The target is a bacterial nuclear transport factor 2 family protein.

Target sequence: MADDWVIVSWTGVSDKKQFLSFIESGDLTHSAMDMIAGTERVRIYGDTAILTGRVTNTAHYKGEEFPADEWTSDIFLKINGEWKCVLSHITPADKTKAN

Starting binder sequence: MKSRKEYLEEVKDLLKEAKEAAQSGDEEGFDEAFDEAAEIAAQARSDAEFQQEMMSEMFDFAQELEESGNESFDERAQRRVAYLLQTLFWRSLQ

Computed backbone of the complex, before any changes:
């Protein structure tokens, strides 16, 4: 992840510090992470890559479970010979629709 | 048990093999080499630096296929690479 990475969701924009603080505290973990087969997609545009797919997981926050099913987009840039994610976007999936 | 450097060199060699197969239209050769590379890359999930190195190798591979033109990075190959990248990326956020 780049230093200026953000994740965008229906609740707004979270920066790297905010996101990692939830993970590093141990209060927020994720399990059962899986991708919906056939939704995976990558496209390369020079030194830019766009990765999309539908991902399911179970978030664990302070002993409670919160299932998630989300369409994701992640933008990577090749910076100094390394590919780093600069932007992630998630939106809740409509479970009634096909891949 | 192999070192991170040894695993990275194995992945690089297998991805070179997969690229050559893709360039010649050899789907079976691509699958065999890529599947082996993907299994090695999955070993990286417990080490964030190793995962980053593997992701960079996979994106470099995809970039090389795209630059090779025409049918080297067809829909099937793109889907295979995308699945691995998603697996590596989301595991790195755990």
């Amino acid at each position: 992840m780049a230093d200026d990475w953000v994740i965008v969701s229906w609740t707004g924009v979270s920066d790297k510090k905010q996101f990692l603080s939830f993970i590093e505290s141990g209060d927020l973990t994720h399990s059962a992470m899986d991708m919906i087969a056939g939704t995976e997609r990558v496209r390369i545009y020079g030194d830019t890559a766009i990765l999309t797919g539908r991902v399911t997981n179970t978030a664990h926050y302070k002993g409670e479970e919160f299932p998630a099913d989300e369409w994701t987009s992640d933008i990577f840039l090749k910076i100094n010979g390394e590919w780093k994610c600069v932007l992630s976007h998630i939106t809740p999936a409509d479970k009634t629709k096909a891949n | 048990m192999k070192s991170r450097k040894e695993y990275l060199e194995e992945v690089k060699d297998l991805l070179k093999e997969a690229k050559e197969a893709a360039q010649s239209g050899d789907e079976e050769g691509f699958d065999e080499a890529f599947d082996e590379a993907a299994e090695i890359a999955a070993q990286a999930r417990s080490d964030a630096e190793f995962q980053q190195e593997m992701m960079s190798e996979m994106f470099d591979f995809a970039q090389e296929l795209e630059e090779s033109g025409n049918e080297s990075f067809d829909e099937r190959a793109q889907r295979r690479v995308a699945y691995l990248l998603q697996t590596l990326f989301w595991r790195s956020l755990q």

All structures and binding effects described here were predicted by computation, and none was measured in the laboratory.

Round 1 applied S56G and F59G to the starting binder, and the pair was predicted to be severely deleterious. In the binder's third helix, S56 had hydrogen-bonded to the backbone of target W83, while F59 had rested against target A49, F76 and W83. With the glycines, no reliable bound arrangement emerged. Stripping away a hydrophobic anchor and loosening the helix were both plausible causes. The starting design remained the baseline.

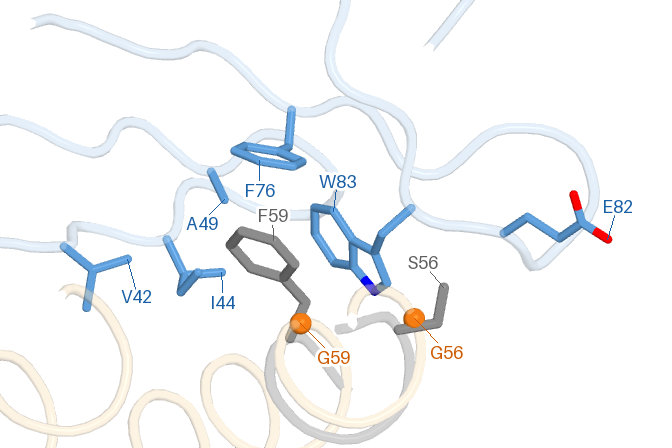
Binder substitutions S56G and F59G near target A49, F76 and W83, with old side chains in gray, new ones in orange and target residues in blue. Only one of the repeated predictions is pictured each time, with dashes for its possible hydrogen bonds; the discussion ignores those that don't recur across predictions.

In round 2, Y83R and F89W, both in the binder's fourth helix, were favored by the calculation. Y83 had lain against target M35 and E40. Arginine kept those contacts, added salt bridges to target D34 and E40, and hydrogen-bonded to the M35 backbone. Tryptophan preserved the phenylalanine's contacts with target D74, F76 and C85, reached M1 and W5, and hydrogen-bonded to D74. Each seemed to supply a partner for acidic groups without sacrificing packing, though neither was tested alone. Both entered the baseline.

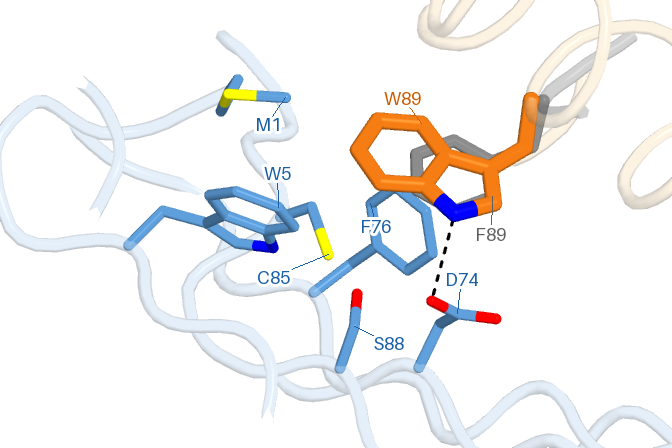
Binder F89W with target M1, W5, D74, F76 and C85.

Round 3 tried R79L and Q86K, which together were predicted to be neutral. Leucine lay against target E40 as arginine had. Binder K86 retained the glutamine's hydrogen bond to target T72 and formed a salt bridge with D74, but lost touch with M33 and V55. Binder R83 also gave up its bridge to target D34. Gains and losses may have cancelled, and the baseline stood.

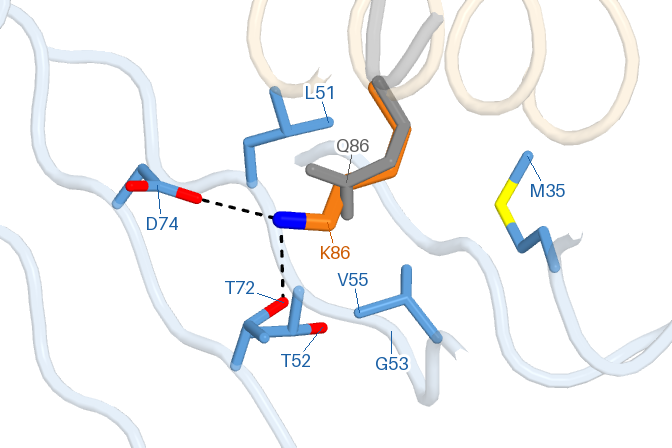
Binder Q86K with target M35, L51, V55, T72 and D74.

E66W and A82M, in round 4, were expected to hurt. The new side chains met the same target residues as the old: I44 for binder position 66, and E40, R41 and V42 for position 82. Around them, binder A62, Q78 and R79 lost contacts with target I44, R43 and E40, respectively, although some contacts formed elsewhere. The extra bulk may have shifted the helices against the target's strands. Neither substitution was kept.

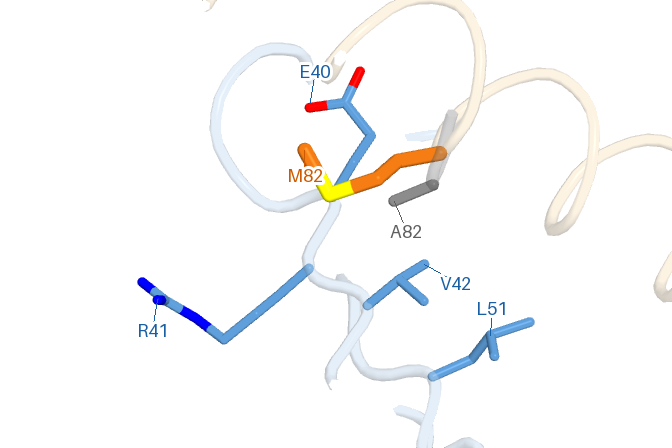
Binder A82M with target E40, R41, V42 and L51.

Round 5 paired Q86K with W89H and was predicted to make little difference. Binder K86 again traded target M33 and V55 for a salt bridge with D74. Histidine no longer reached target M1 or W5, but kept the hydrogen bond to D74 and the contacts with F76 and C85. This suggested that a smaller ring with a hydrogen-bond donor could serve here. The baseline was unchanged.

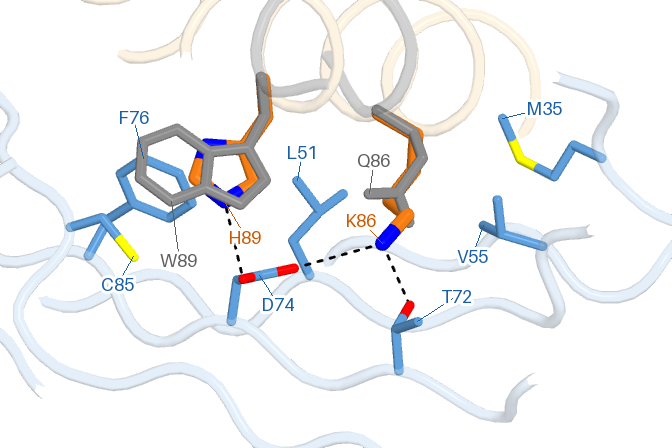
Binder Q86K and W89H with target T72, D74, F76 and C85.

In round 6, Q63E and E66P were predicted to be harmless, though not helpful. Binder Q63 had touched target I44 and W83 and hydrogen-bonded to D47, K78 and the G46 backbone. Glutamate retained I44 and formed a salt bridge with K78 in place of that network. Binder P66 lost the contact with target I44, which was apparently dispensable. The pair was not adopted.

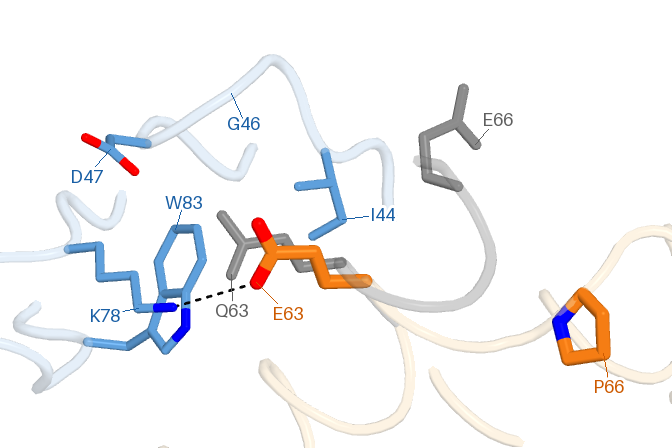
Binder Q63E and E66P with target I44, G46, D47, K78 and W83.

Round 7 brought W90N and Q94H at the binder's C-terminal end, and the calculation neither favored nor disfavored them. W90 had covered target H30, S31, M33 and N57, whereas asparagine touched only M33. Binder H94 exchanged a hydrogen bond to the target H30 backbone for packing against H30 and M33, perhaps replacing some of the lost ring's coverage. The baseline stayed in place.

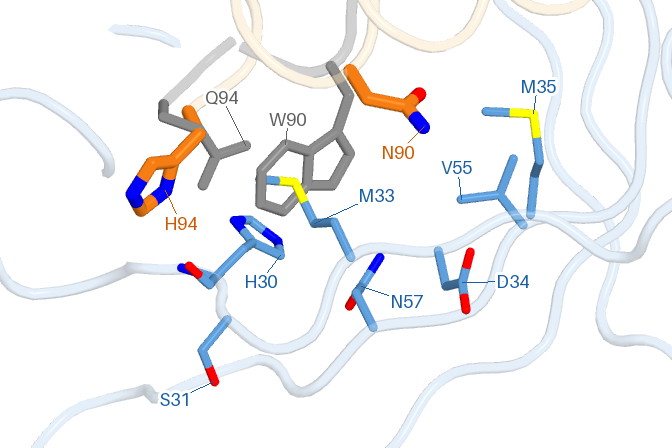
Binder W90N and Q94H with target H30, S31, M33 and N57.

With S56A and F59N, round 8 was predicted to bind far more weakly. As in round 1, the model could not place the binder reliably, leaving no counterpart to the old contacts with target A49, F76 and W83. Alanine suits a helix, so glycine's flexibility could not explain both results. Loss of the hydrophobic binder F59 was the likelier common cause, although the serine also vanished each time. Both substitutions were discarded.

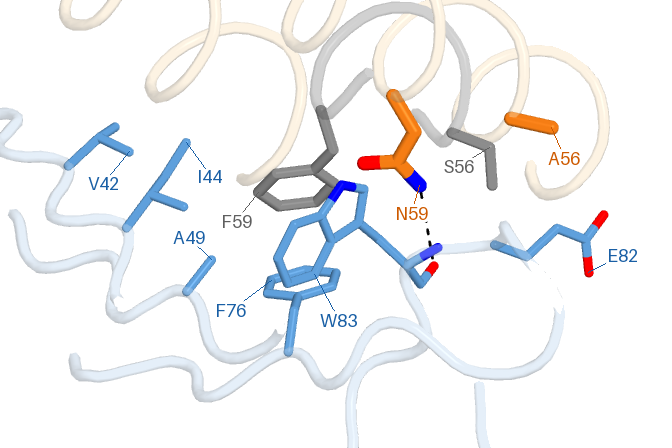
Binder F59N and S56A near target A49, F76 and W83.

Round 9, Q63N with R83K, was disfavored by the calculation. Binder N63 kept only the contact with target I44, from which binder A62 and E66 disengaged. Binder K83 still lay against target M35 and E40, but made neither the arginine's salt bridges nor its backbone hydrogen bond. A positive charge alone did not reproduce those interactions, perhaps because lysine lacks arginine's broad hydrogen-bonding tip. Either substitution could have caused the decline, and neither was retained.

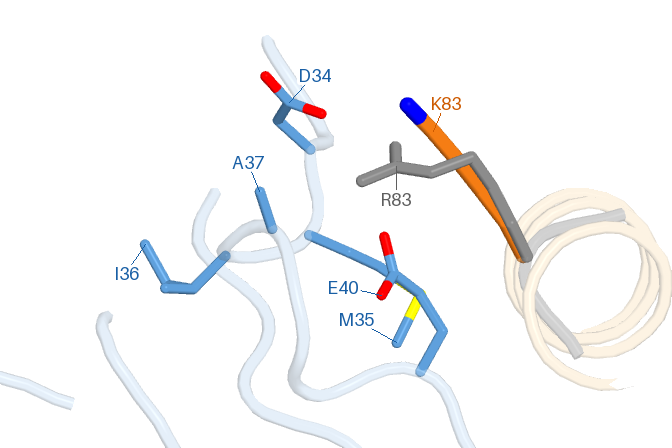
Binder R83K with target D34, M35 and E40.

A42D in the binder's second helix and S46D in the following loop made up round 10, and were predicted to be beneficial. Neither position touched the target consistently, before or after. Elsewhere, binder R79 went from packing against target E40 to forming a salt bridge with it, while binder Q52 and W89 lost contacts with target W83 and W5, respectively. These shifts did not clearly explain the gain. Both aspartates joined the baseline.

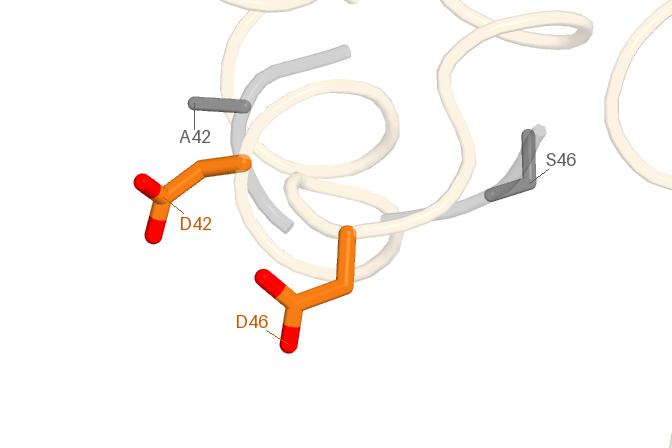
Binder A42D and S46D, with no target residue close enough to be drawn.

Round 11 combined F59L and Q63E, with a predicted effect close to neutral. Leucine maintained the phenylalanine's contacts with target A49, F76 and W83, suggesting that this patch needed a sizeable nonpolar group but not necessarily a ring. Binder E63 replaced the glutamine's contacts with a salt bridge to target K78, while sitting near the like charge of target D47. The baseline was retained.

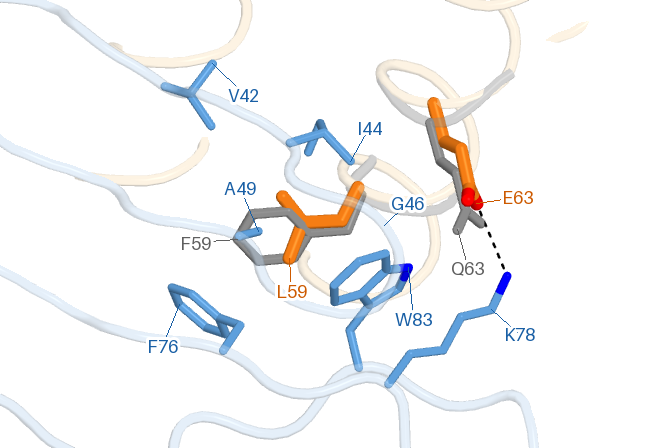
Binder F59L and Q63E with target A49, F76, K78 and W83.

The calculation disfavored R83Q and L85M in round 12. Binder Q83, like the earlier lysine, touched target M35 and E40 without the arginine's polar interactions, and binder R79 also lost its bridge to E40. Methionine kept the leucine's contact with target L51 and added V42. Poorer pairing with the target's acidic loop was a reasonable explanation, though a cost from methionine could not be excluded. Neither was carried forward.

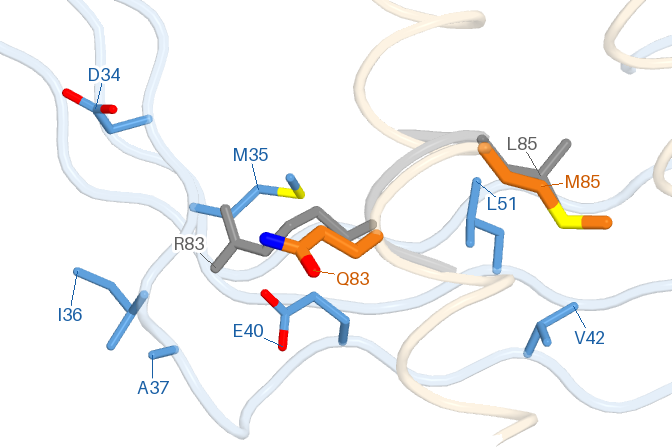
Binder R83Q and L85M with target D34, M35, E40, V42 and L51.

Round 13 introduced L8M and A48S, which were expected neither to help nor to hurt. These positions, in the binder's first and third helices, had no lasting contact with the target in either form. Such mild changes away from the interface apparently mattered little, and the baseline was left alone.

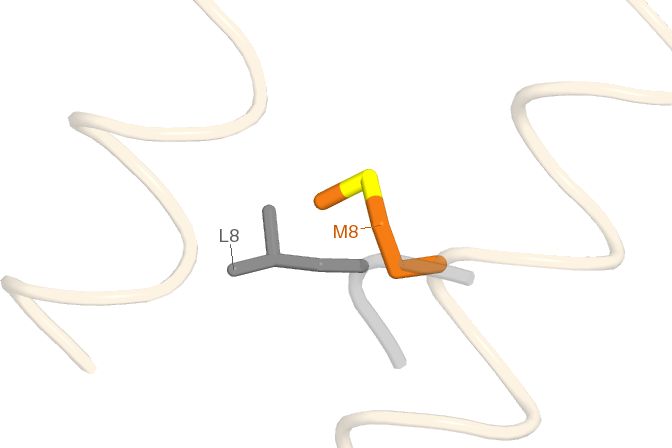
Binder L8M, with no target residue close enough to be drawn.

For round 14, Q86K and T87K were predicted to leave binding about the same. Binder K86 once more gained a salt bridge to target D74 at the expense of M33 and V55, while binder R79 lost its bridge to target E40. Binder K87 only grazed target M33, as threonine had. A new ion pair again brought no net advantage, and the pair was set aside.

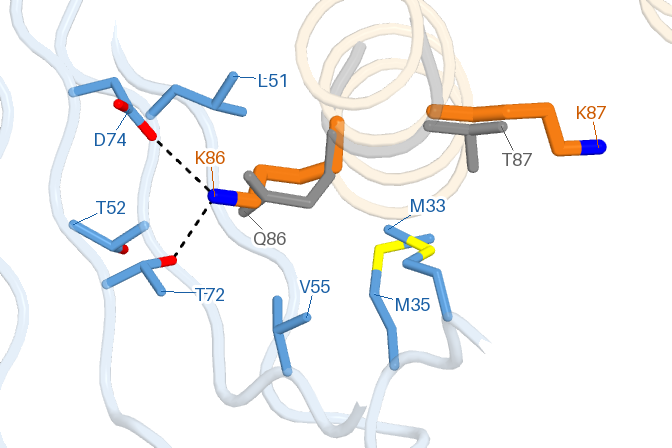
Binder Q86K and T87K with target M33, V55, T72 and D74.

In round 15, F59Y and L85M were predicted to be very harmful. Tyrosine met target A49, F76 and W83 just as phenylalanine had, and methionine again added target V42 to L51, so the contacts did not explain the drop. Because L85M had accompanied a smaller decline in round 12, suspicion fell on the tyrosine, whose hydroxyl may have fitted poorly in a nonpolar site. The baseline held.

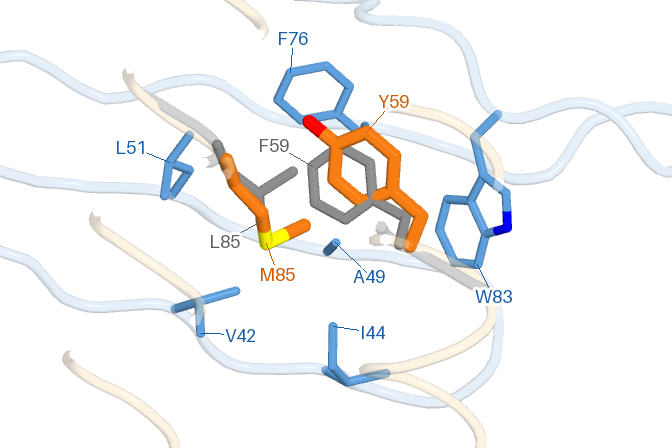
Binder F59Y and L85M with target V42, A49, L51, F76 and W83.

Round 16 tested Q63H and A82E, and the calculation strongly disfavored them. Histidine lost the glutamine's hydrogen bonds and only brushed target I44. Binder E82 kept the alanine's neighbours and added a salt bridge to target R43 and a hydrogen bond to the V42 backbone. However, binder Q78 lost target R43, and binder A62 and E66 lost I44. Crowding at position 82, the loss at position 63, or both may have outweighed the new bonds. Neither was kept.

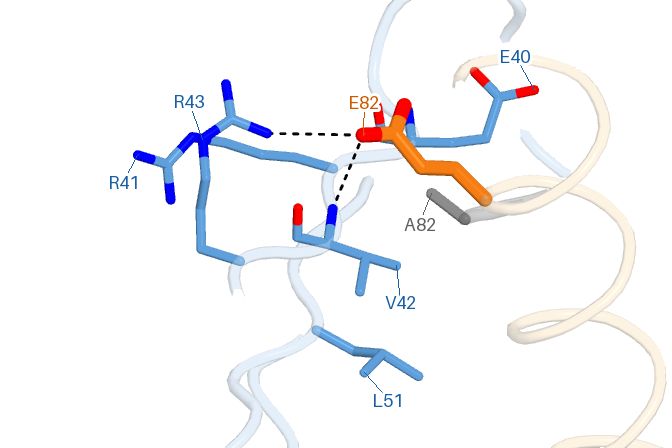
Binder A82E with target E40, R41, V42 and R43.

Q63E and Q78L were predicted to be neutral in round 17. Binder E63 touched only target I44, this time without a salt bridge. Leucine gave up binder Q78's hydrogen bond to target R43 and made only glancing contact with V42 and R43. Those polar interactions therefore seemed expendable, perhaps offset by new ones such as a hydrogen bond from binder E66 to the target I44 backbone. The baseline did not change.

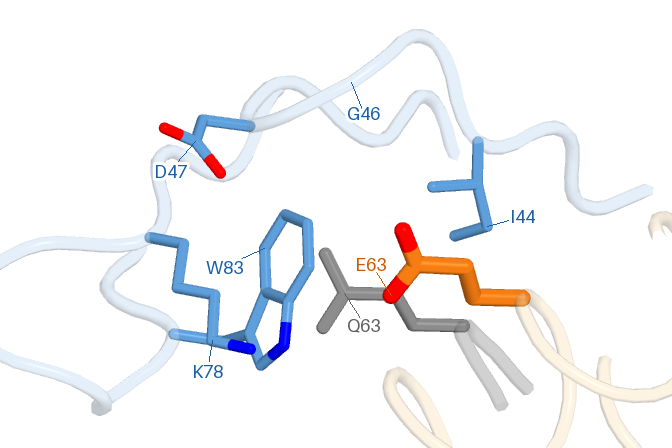
Binder Q63E with target I44, G46, D47 and K78.

Round 18 combined A82M with L85V, and the design was predicted to bind much more weakly. Methionine met target E40, R41 and V42 as alanine had, and valine still touched target L51. Binder Q63 lost its hydrogen bonds to target D47 and K78, and binder A62 left target I44, as it had whenever position 82 was enlarged. Crowding was again plausible, possibly compounded by valine's shorter reach and poorer fit to a helix. Both were dropped.

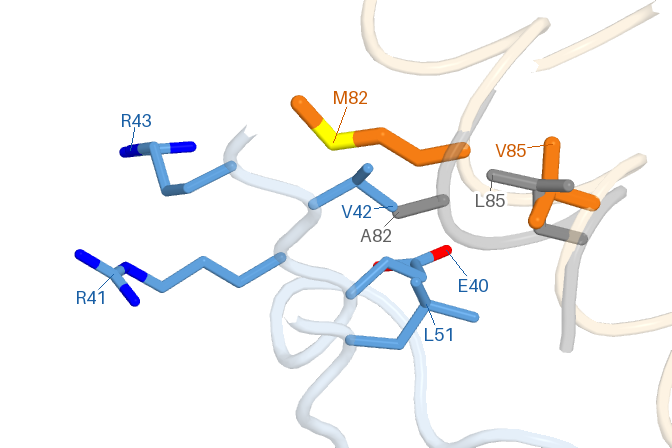
Binder A82M and L85V with target E40, R41, V42 and L51.

The best design overall was the baseline from round 10, carrying A42D, S46D, Y83R and F89W. It was predicted to bind more tightly than the starting design, and its interface was modelled with confidence.

Final binder sequence: MKSRKEYLEEVKDLLKEAKEAAQSGDEEGFDEAFDEAAEIADQARDDAEFQQEMMSEMFDFAQELEESGNESFDERAQRRVARLLQTLWWRSLQ

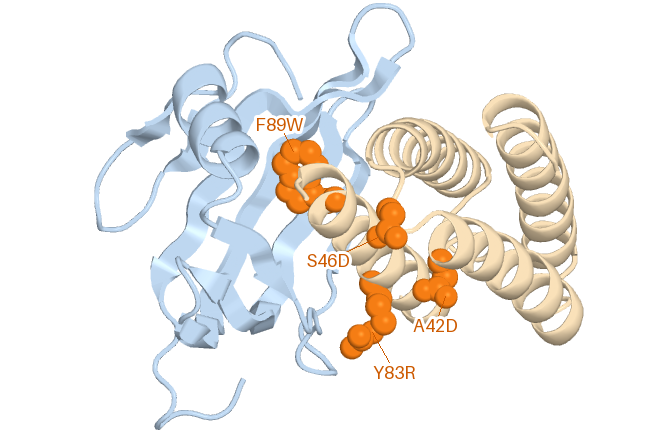
The whole final complex, with the target in pale blue, the binder in pale orange and side chains that differ from the start as orange spheres.

Because substitutions always came in pairs, the preferences of single positions remained inferences. The predictions favored an interface carried by the binder's third and fourth helices, with a sizeable nonpolar residue at binder position 59, phenylalanine or leucine, against target A49, F76 and W83. They favored a small alanine at binder 82 against target E40, R41 and V42, leucine at binder 85 against target L51, and arginine at binder 83 facing target D34 and E40. At binder 89, they favored a ring that could lie against target F76 and C85 while hydrogen-bonding to D74, as tryptophan and histidine did. Aspartates at binder 42 and 46 were favored together, for reasons that stayed unclear.

The calculation left room for glutamine or glutamate at binder 63, glutamine or lysine at 86, and the alternatives tried at 78, 79, 87, 90 and 94. Its results argued for avoiding glycine, asparagine or tyrosine at 59, larger side chains at 82, and lysine or glutamine at 83, with less certain warnings against asparagine or histidine at 63 and methionine or valine at 85. An added salt bridge was not enough by itself: the predictions favored polar contacts that left the surrounding packing largely intact.